# An antibody Fv against bacterial glycine cleavage system H protein

The starting design was an antibody Fv that sat across strands and loops of bacterial glycine cleavage system H protein, touching it with all six CDRs. Every structure and binding effect described here was predicted by computation, not measured.

Target sequence: MTDNTLPQDRSYTSEHIWLLEDDDGFIVGISDFAQAQLQEVVYVDMPAVGDMLEAGKEFGSVESMKSVNALFSPVSGKVAATNASLEDQPGLVNSDCYGQGWIVRLRKTDAPQTAPLLSAEEYQKFLGSLA

Starting design: VH: EVQLVQSGAEVKKPGSSVKVSCKASGGTFSRAMISWVRQAPGQGLEWMGGIIPIKGATNYAQKFQGRVTITADESTSTAYMELSSLRSEDTAVYYCARRGNKEDRYFIWGQGTLVTVSS VL: NFMLTQPHSVSESPGKTVTISCTRSSGSIRSTSYYWYQQRPGSAPTTVIYRGSSRPSGVPDRFSGSIDSSSNSASLTISGLKTEDEADYYCQSWDNDLDQWVFGGGTKLTVL

A model of the two together, with the target as the first chain:
């Protein structure tokens, strides 16, 4: 069962990436809107641990039989971890995009550069403008 | 390290079929699409189709619909491309390609298989 | 349903820099990922750039990739040209409307 409610605890980009800050750093994934557009995800192209990501630049992709969607980083930072579960269970991006379907964790920095960020409310309004 | 090893060159008559194999080694048989790409002499690269091995799901380029069949055998980590009703214009080098494993997520290419169609 | 347009050929002297363009005819360059392949005569293609700007291990850092939204193009830049860089270069992306990989027409790089 997928949860379609927008979490209020994180920020979003207009390219459908969410960014969650916690004590250990930043966690990045795709929104429910994005995963629904893809159909079944079969492959996630993730960066290597230690790679430096740049805000607003492509760091990977989420792929299905229908789509190859580029993933743009919401924040500059060094990759601390990738979601190893997506190697064997890429469908977690579909079934649990806000939880177990996370993609990368970035190291927290003193003054991280970010892409333009939207609150959950702002993102919901943005999604309404696409209809 | 993922490597793709293809079957050897073939000479075929018009109207026959060819089946080219592509064996993946050095890693798990991926969830990523294995693609088949051909290149006629002196020409560019042309995507023919692909398969997601674990699901058996296929996509074919419209030009090859009805003539190409792509399959995979997970137990041998091998994909196959069969092209039927061969014509002289099908003379080309046929490549397989797929994404590498988690450290090397770029496309890895097989060595290519020359198929010559002549009477 | 878009085309990827590359120049047919480019040439430049050893030690210099060349840029090969890959212009997307419709839809945003940012909608999908872009890949670059080098193919030497008689050899299989090899990846030199993926994810628009990432390099496989073993590819020299004089190879770089970039995306430009204003021109709706991807670019491969090769600095410090060597004679061994003489090859055909292809860009590639995915077409979400046709569910197909699309290649550019290829660019022959000559190193004089």
């Amino acid at each position: 069962m997928t949860d379609n409610t927008l979490p209020q605890d994180r920020s979003y980009t207009s390219e459908h990436i969410w960014l969650l800050e916690d004590d250990d750093g930043f966690i990045v994934g795709i929104s429910d809107f994005a995963q629904a557009q893809l159909q079944e995800v079969v492959y996630v192209d993730m960066p290597a641990v230690g790679d430096m990501l740049e805000a607003g630049k492509e760091f990977g992709s989420v792929e299905s039989m229908k789509s190859v969607n580029a993933l743009f980083s919401p924040v500059s930072g060094k990759v601390a971890a990738t979601n190893a579960s997506l190697e064997d269970q890429p469908g977690l991006v579909n079934s649990d995009c806000y939880g177990q379907g996370w993609i990368v964790r970035l190291r927290k920095t003193d003054a991280p550069q970010t892409a333009p960020l939207l609150s959950a409310e702002e993102y919901q309004k943005f999604l309404g403008s696409l209809a | 390290e993922v490597q793709l090893v293809q079957s050897g060159a073939e000479v075929k008559k018009p109207g026959s079929s060819v089946k080219v194999s592509c064996k993946a080694s050095g890693g798990t048989f991926s969830r990523a699409m294995i693609s088949w790409v051909r290149q006629a002499p002196g020409q560019g690269l042309e995507w023919m189709g692909g398969i997601i091995p674990i699901k058996g799901a296929t996509n074919y380029a419209q030009k090859f619909q009805g003539r190409v069949t792509i399959t995979a055998d997970e137990s041998t980590s091998t994909a196959y491309m069969e092209l039927s009703s061969l014509r002289s214009e099908d003379t080309a080098v046929y490549y397989c390609a797929r994404r590498g494993n988690k450290e090397d997520r770029y496309f890895i290419w097989g060595q290519g298989t020359l198929v010559t169609v002549s009477s | 349903n878009f085309m990827l347009t590359q120049p047919h050929s480019v040439s430049e002297s050893p030690g210099k820099t060349v840029t090969i363009s890959c212009t997307r005819s419709s839809g945003s360059i940012r909608s999908t990922s872009y890949y670059w392949y080098q193919q030497r005569p008689g050899s299989a293609p090899t990846t030199v750039i993926y994810r628009g700007s990432s390099r496989p291990s073993g590819v020299p850092d004089r190879f770089s990739g970039s995306i430009d939204s204003s021109s709706n193009s991807a670019s491969l830049t090769i600095s410090g040209l060597k004679t061994e860089d003489e090859a055909d270069y292809y860009c590639q992306s995915w077409d979400n409307d046709l569910d197909q990989w699309v290649f550019g027409g290829g660019t022959k790089l000559t190193v004089l």

Numbering runs sequentially along each chain, and binder residues are marked heavy or light.

Arginines faced the target's acidic residues: heavy R99 paired with D45 and E63, heavy R105 with E87, light R30 with E15, and light R51 with D45. CDR-H2 covered target V42 and M65, while CDR-L3 lay along target K66, S67 and V68. Each candidate was made from, and compared with, the baseline, meaning the best design up to that point.

## 1. Heavy R99→W / light R30→V

Heavy R99 had rested against target Y43 and formed salt bridges with D45 and E63. Light R30 had engaged target E15, F72 and the G56 backbone. Together the replacements were predicted to diminish binding sharply. No reliable pose emerged, possibly because two charged anchors disappeared at once.

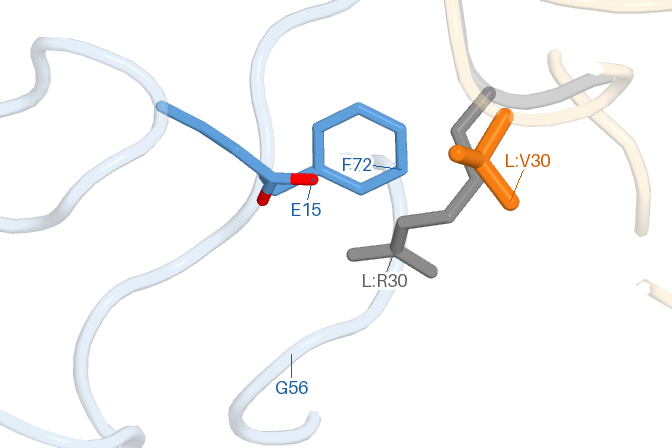
Light R30→V, overlaid on the earlier pose near target E15, G56 and F72, with the old side chain gray, the new one orange and target residues blue. Here and below, any dashes link polar atoms that lie close in one sampled model; some don't hold up in repeat predictions, and the text doesn't count them.

## 2. Light S31→Q / light W94→F

Light S31 had only grazed target V68, N69 and A70. Light W94 had covered target K66 through V68 and hydrogen-bonded to the K66 backbone. This candidate was expected to enhance affinity and became the baseline.

Light Q31 formed a backbone-to-backbone hydrogen bond with target A70, while light F94 kept the packing without the hydrogen bond. Elsewhere, heavy R31 gained a salt bridge to target D88, heavy K102 met target E87, and light I67 met target F72. The smaller ring may have fitted the loop better, though either replacement could have contributed.

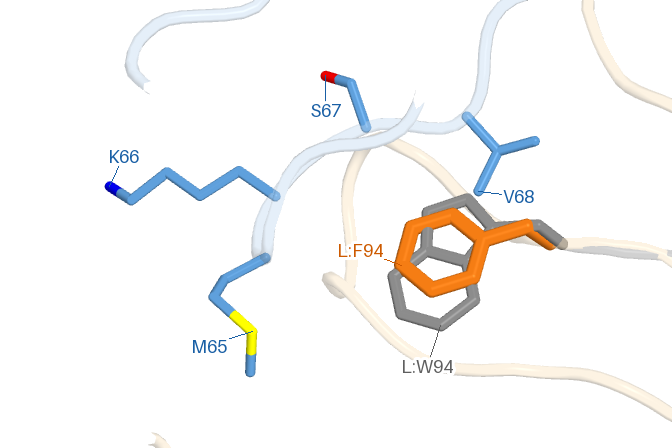
Light W94→F beside target M65, K66, S67 and V68.

## 3. Heavy R99→H

The arginine had touched target Y43 and paired with D45 and E63. Histidine was expected to reduce affinity and was not kept. It made only a hydrogen bond to target E63, and heavy R31 and R105 lost hydrogen bonds of their own. Shorter and mostly neutral, histidine probably could not satisfy this acidic patch.

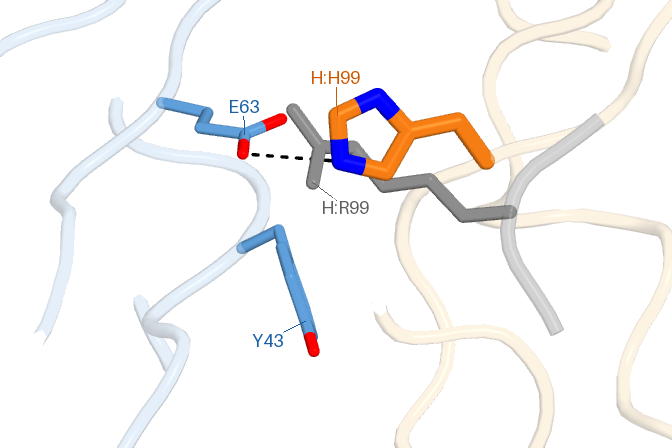
Heavy R99→H near target Y43 and E63, with the old binder overlaid on the new pose.

## 4. Heavy K55→L

The lysine had formed a salt bridge with target E40 and leaned on V42. Leucine was predicted to boost binding, so it entered the baseline.

It retained the contact with target V42, and light R51 gained contacts with target E58 and the M46 backbone. The bridge to target E40 vanished, as did the links from heavy R31 to target D88 and heavy K102 to target E87. A nonpolar neighbor for the valine may have been worth more than the ion pair.

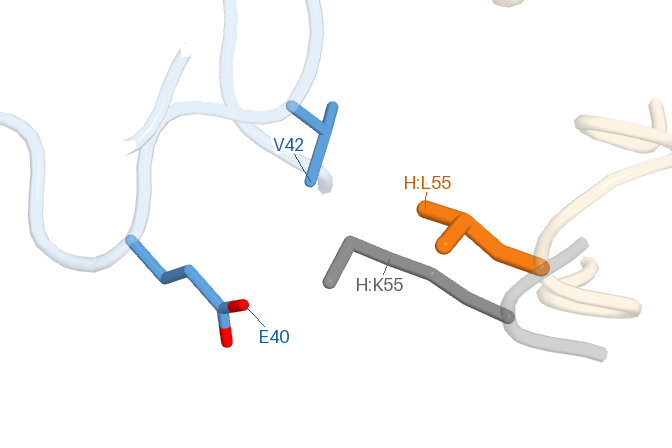
Heavy K55→L beside target E40 and V42.

## 5. Heavy R99→E / light N96→W

In this baseline, heavy R99 contacted target Y43 and E63, while light N96 touched target S67 and hydrogen-bonded to the V68 backbone. The pair was expected to reduce affinity greatly, and the binder could not be placed with confidence. Glutamate likely repelled the target's acids, and tryptophan may have crowded the loop.

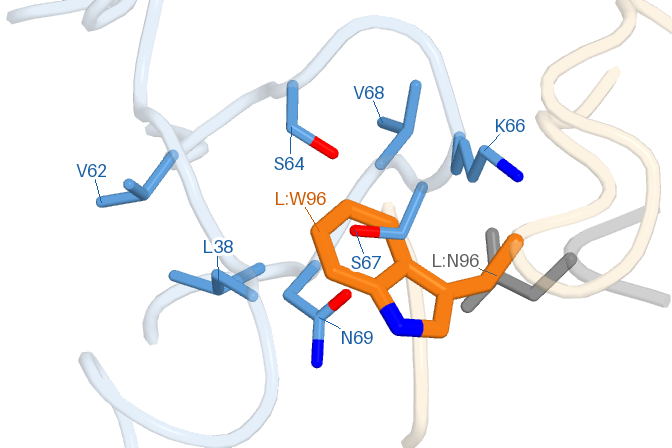
Light N96→W, overlaid on the earlier pose, among target residues including S67, V68 and N69.

## 6. Heavy R99→Q / heavy R105→T

Heavy R99 had contacted target Y43 and E63. Heavy R105 had paired with target E87 and hydrogen-bonded to Y43 and the M46 backbone. Replacing both was predicted to diminish binding severely.

Heavy Q99 scarcely reached target E63, and heavy T105 simply rested on target D45. New contacts, including a salt bridge from heavy K102 to target E87, apparently could not make up for two long, positive side chains.

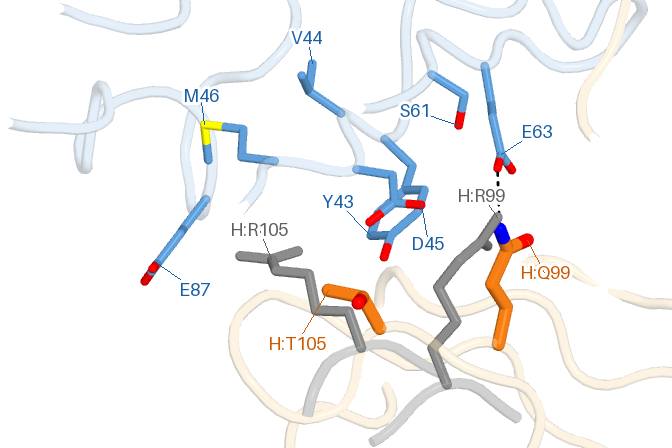
Heavy R99→Q / heavy R105→T with target residues including Y43, D45, M46, E63 and E87.

## 7. Light D99→N

The aspartate had lain against target K66. Its amide counterpart was predicted to leave binding about the same, and the baseline stood. Asparagine made the same contact, suggesting that the negative charge mattered little here.

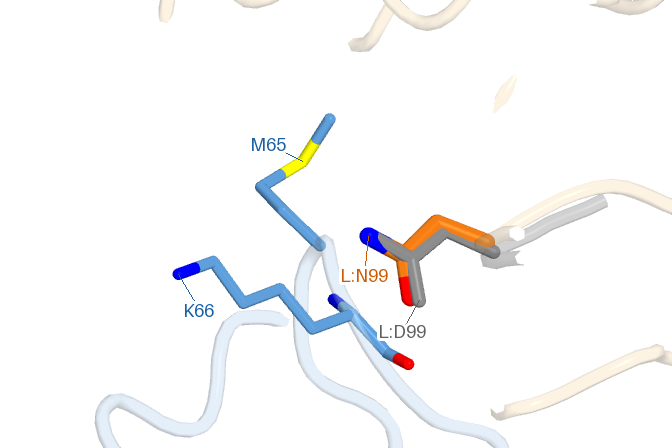
Light D99→N beside target M65 and K66.

## 8. Heavy R31→V / light F94→S

Heavy R31 had touched target P90, and light F94 had covered target K66 through V68. This combination was expected to reduce affinity by a wide margin and yielded no dependable pose. Serine was plausibly too small to replace the ring, although the heavy-chain replacement may also have hurt.

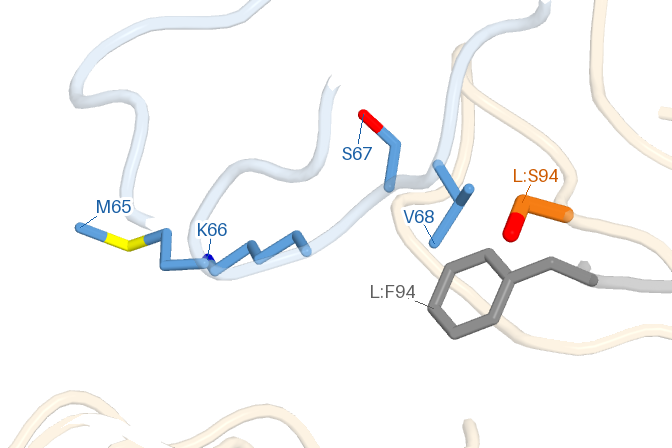
Light F94→S near target M65, K66, S67 and V68.

## 9. Heavy N59→L / light R30→Y

Heavy N59 had hydrogen-bonded to the backbone of target M65. Light R30 had paired with target E15 and lain against F72. The candidate was predicted to diminish binding greatly, and its placement was uncertain. Leucine's side chain cannot hydrogen-bond and tyrosine has no positive charge, so either loss could have been responsible.

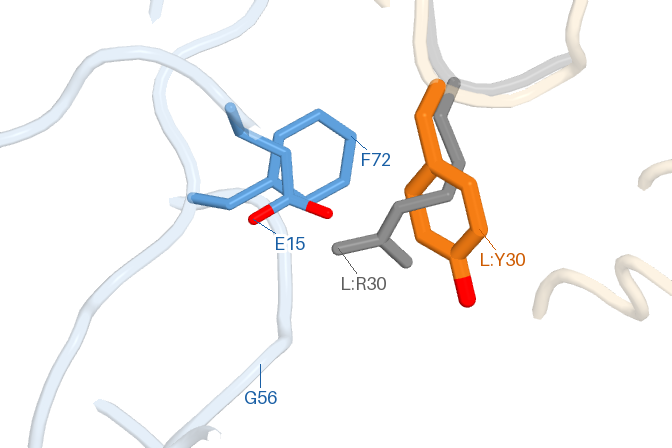
Light R30→Y near target E15, G56 and F72.

## 10. Heavy A57→V / heavy R99→S

Heavy A57 had touched target M65, and heavy R99 target Y43 and E63. These replacements were expected to reduce affinity steeply, with no trustworthy pose to inspect. Losing the arginine was a likely cause, given candidate 3, but the valine's effect was not separated.

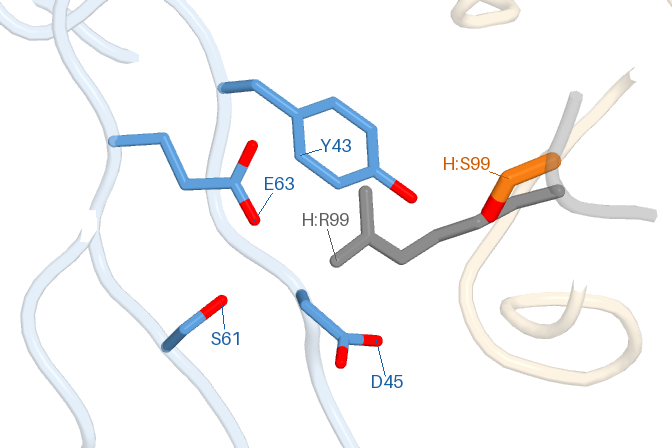
Heavy R99→S, overlaid on the earlier pose near target Y43, D45, S61 and E63.

## 11. Light F94→R

The phenylalanine had spanned target K66, S67 and V68. On its own, this replacement was predicted to diminish binding sharply. Arginine retained only target V68, and light I67 lost its contact with target F72. A flexible cation beside the target's lysine was probably a poor substitute for a flat, nonpolar ring.

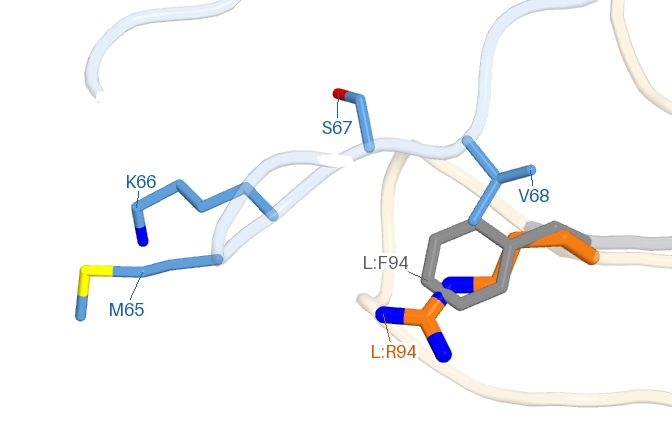
Light F94→R beside target M65, K66, S67 and V68.

## 12. Light F94→W / light D99→N

Both old residues had touched target K66, with light F94 also covering target S67 and V68. The candidate was expected to reduce affinity greatly.

Light W94 regained its hydrogen bond to the target K66 backbone but stopped packing against that residue. Light N99 kept its contact, while heavy I52 lost target V42. Since light D99→N alone had been neutral, the bulkier ring was the likelier cause, although a joint effect remained possible.

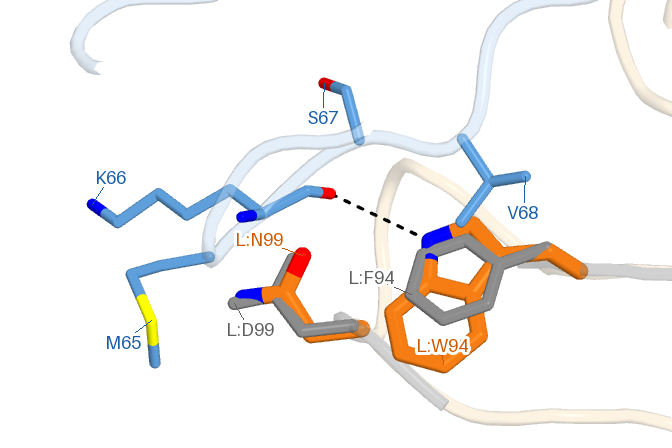
Light F94→W / light D99→N beside target M65, K66, S67 and V68.

## 13. Light R51→K / light G52→H

Light R51 had paired with target D45, hydrogen-bonded to the M46 and F59 backbones, and lain against E58 and F59. Light G52 had just brushed target E58. The two replacements were predicted to diminish binding heavily.

Light K51 kept the salt bridge but neither backbone bond, and light H52 hydrogen-bonded to target E58. Heavy R105 also lost its bond to target M46. Charge alone seemed insufficient without arginine's several hydrogen-bond donors, though replacing glycine might also have strained the loop.

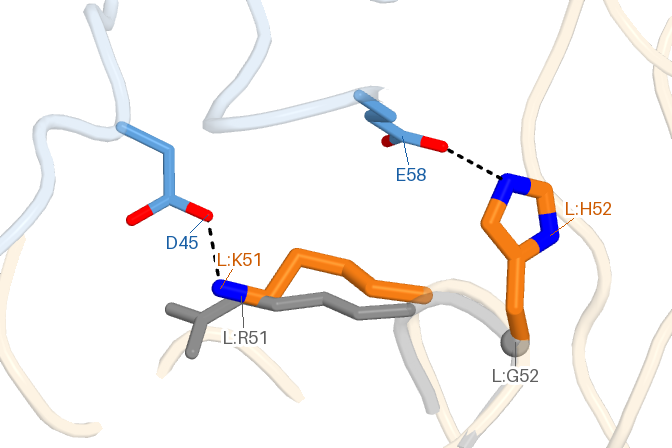
Light R51→K / light G52→H near target D45 and E58, with the old binder overlaid on the new pose.

## 14. Heavy I34→V / light D99→S

Heavy I34 had made no consistent target contact, and light D99 had rested on target K66. This candidate was predicted to boost binding and became the baseline. Light S99 kept the packing and added a hydrogen bond to the target K66 backbone, a plausible source of the gain. Heavy V34 still lacked a steady contact, so the interface did not explain any contribution it made.

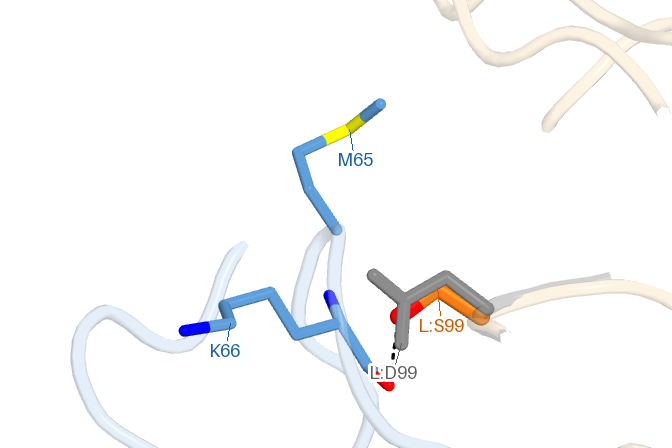
Light D99→S beside target M65 and K66.

## The final design

Candidate 14 was the best overall, carrying heavy I34→V / heavy K55→L / light S31→Q / light W94→F / light D99→S. Together these were expected to enhance affinity greatly over the start, and the interface was modelled with confidence.

Final design: VH: EVQLVQSGAEVKKPGSSVKVSCKASGGTFSRAMVSWVRQAPGQGLEWMGGIIPILGATNYAQKFQGRVTITADESTSTAYMELSSLRSEDTAVYYCARRGNKEDRYFIWGQGTLVTVSS VL: NFMLTQPHSVSESPGKTVTISCTRSSGSIRQTSYYWYQQRPGSAPTTVIYRGSSRPSGVPDRFSGSIDSSSNSASLTISGLKTEDEADYYCQSFDNDLSQWVFGGGTKLTVL

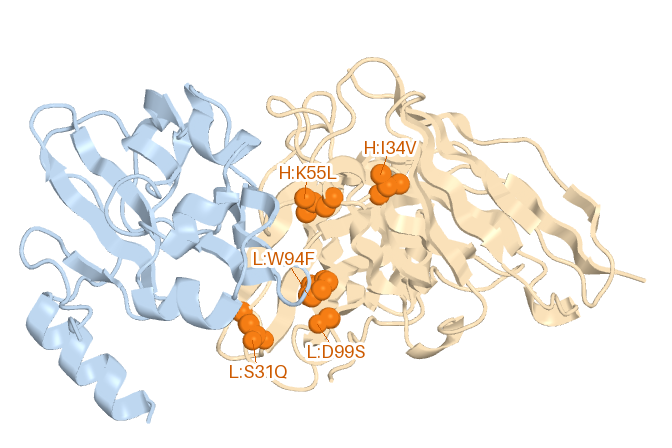
The final complex, with the target pale blue, the binder pale orange and side chains that differ from the start as orange spheres.

## What this target wants from a binder

The predictions favored arginines facing the target's acids: heavy R99 at target D45 and E63, heavy R105 at target E87, light R30 at target E15, and light R51 at target D45 and nearby backbone. Only heavy R99 was tested alone, but every candidate that removed any of these fared worse.

Elsewhere, the predictions favored uncharged side chains. Leucine suited heavy 55, joining heavy I52 and A57 over target V42 and M65. Along target K66 to A70, the preferred arrangement combined phenylalanine at light 94 with hydrogen bonds to the target backbone from light Q31, N96 and S99.

The changes to avoid were shortening, neutralizing or reversing the charge of the anchoring arginines, and putting arginine at light 94. Serine and tryptophan also looked unfavorable there, on the evidence of paired replacements.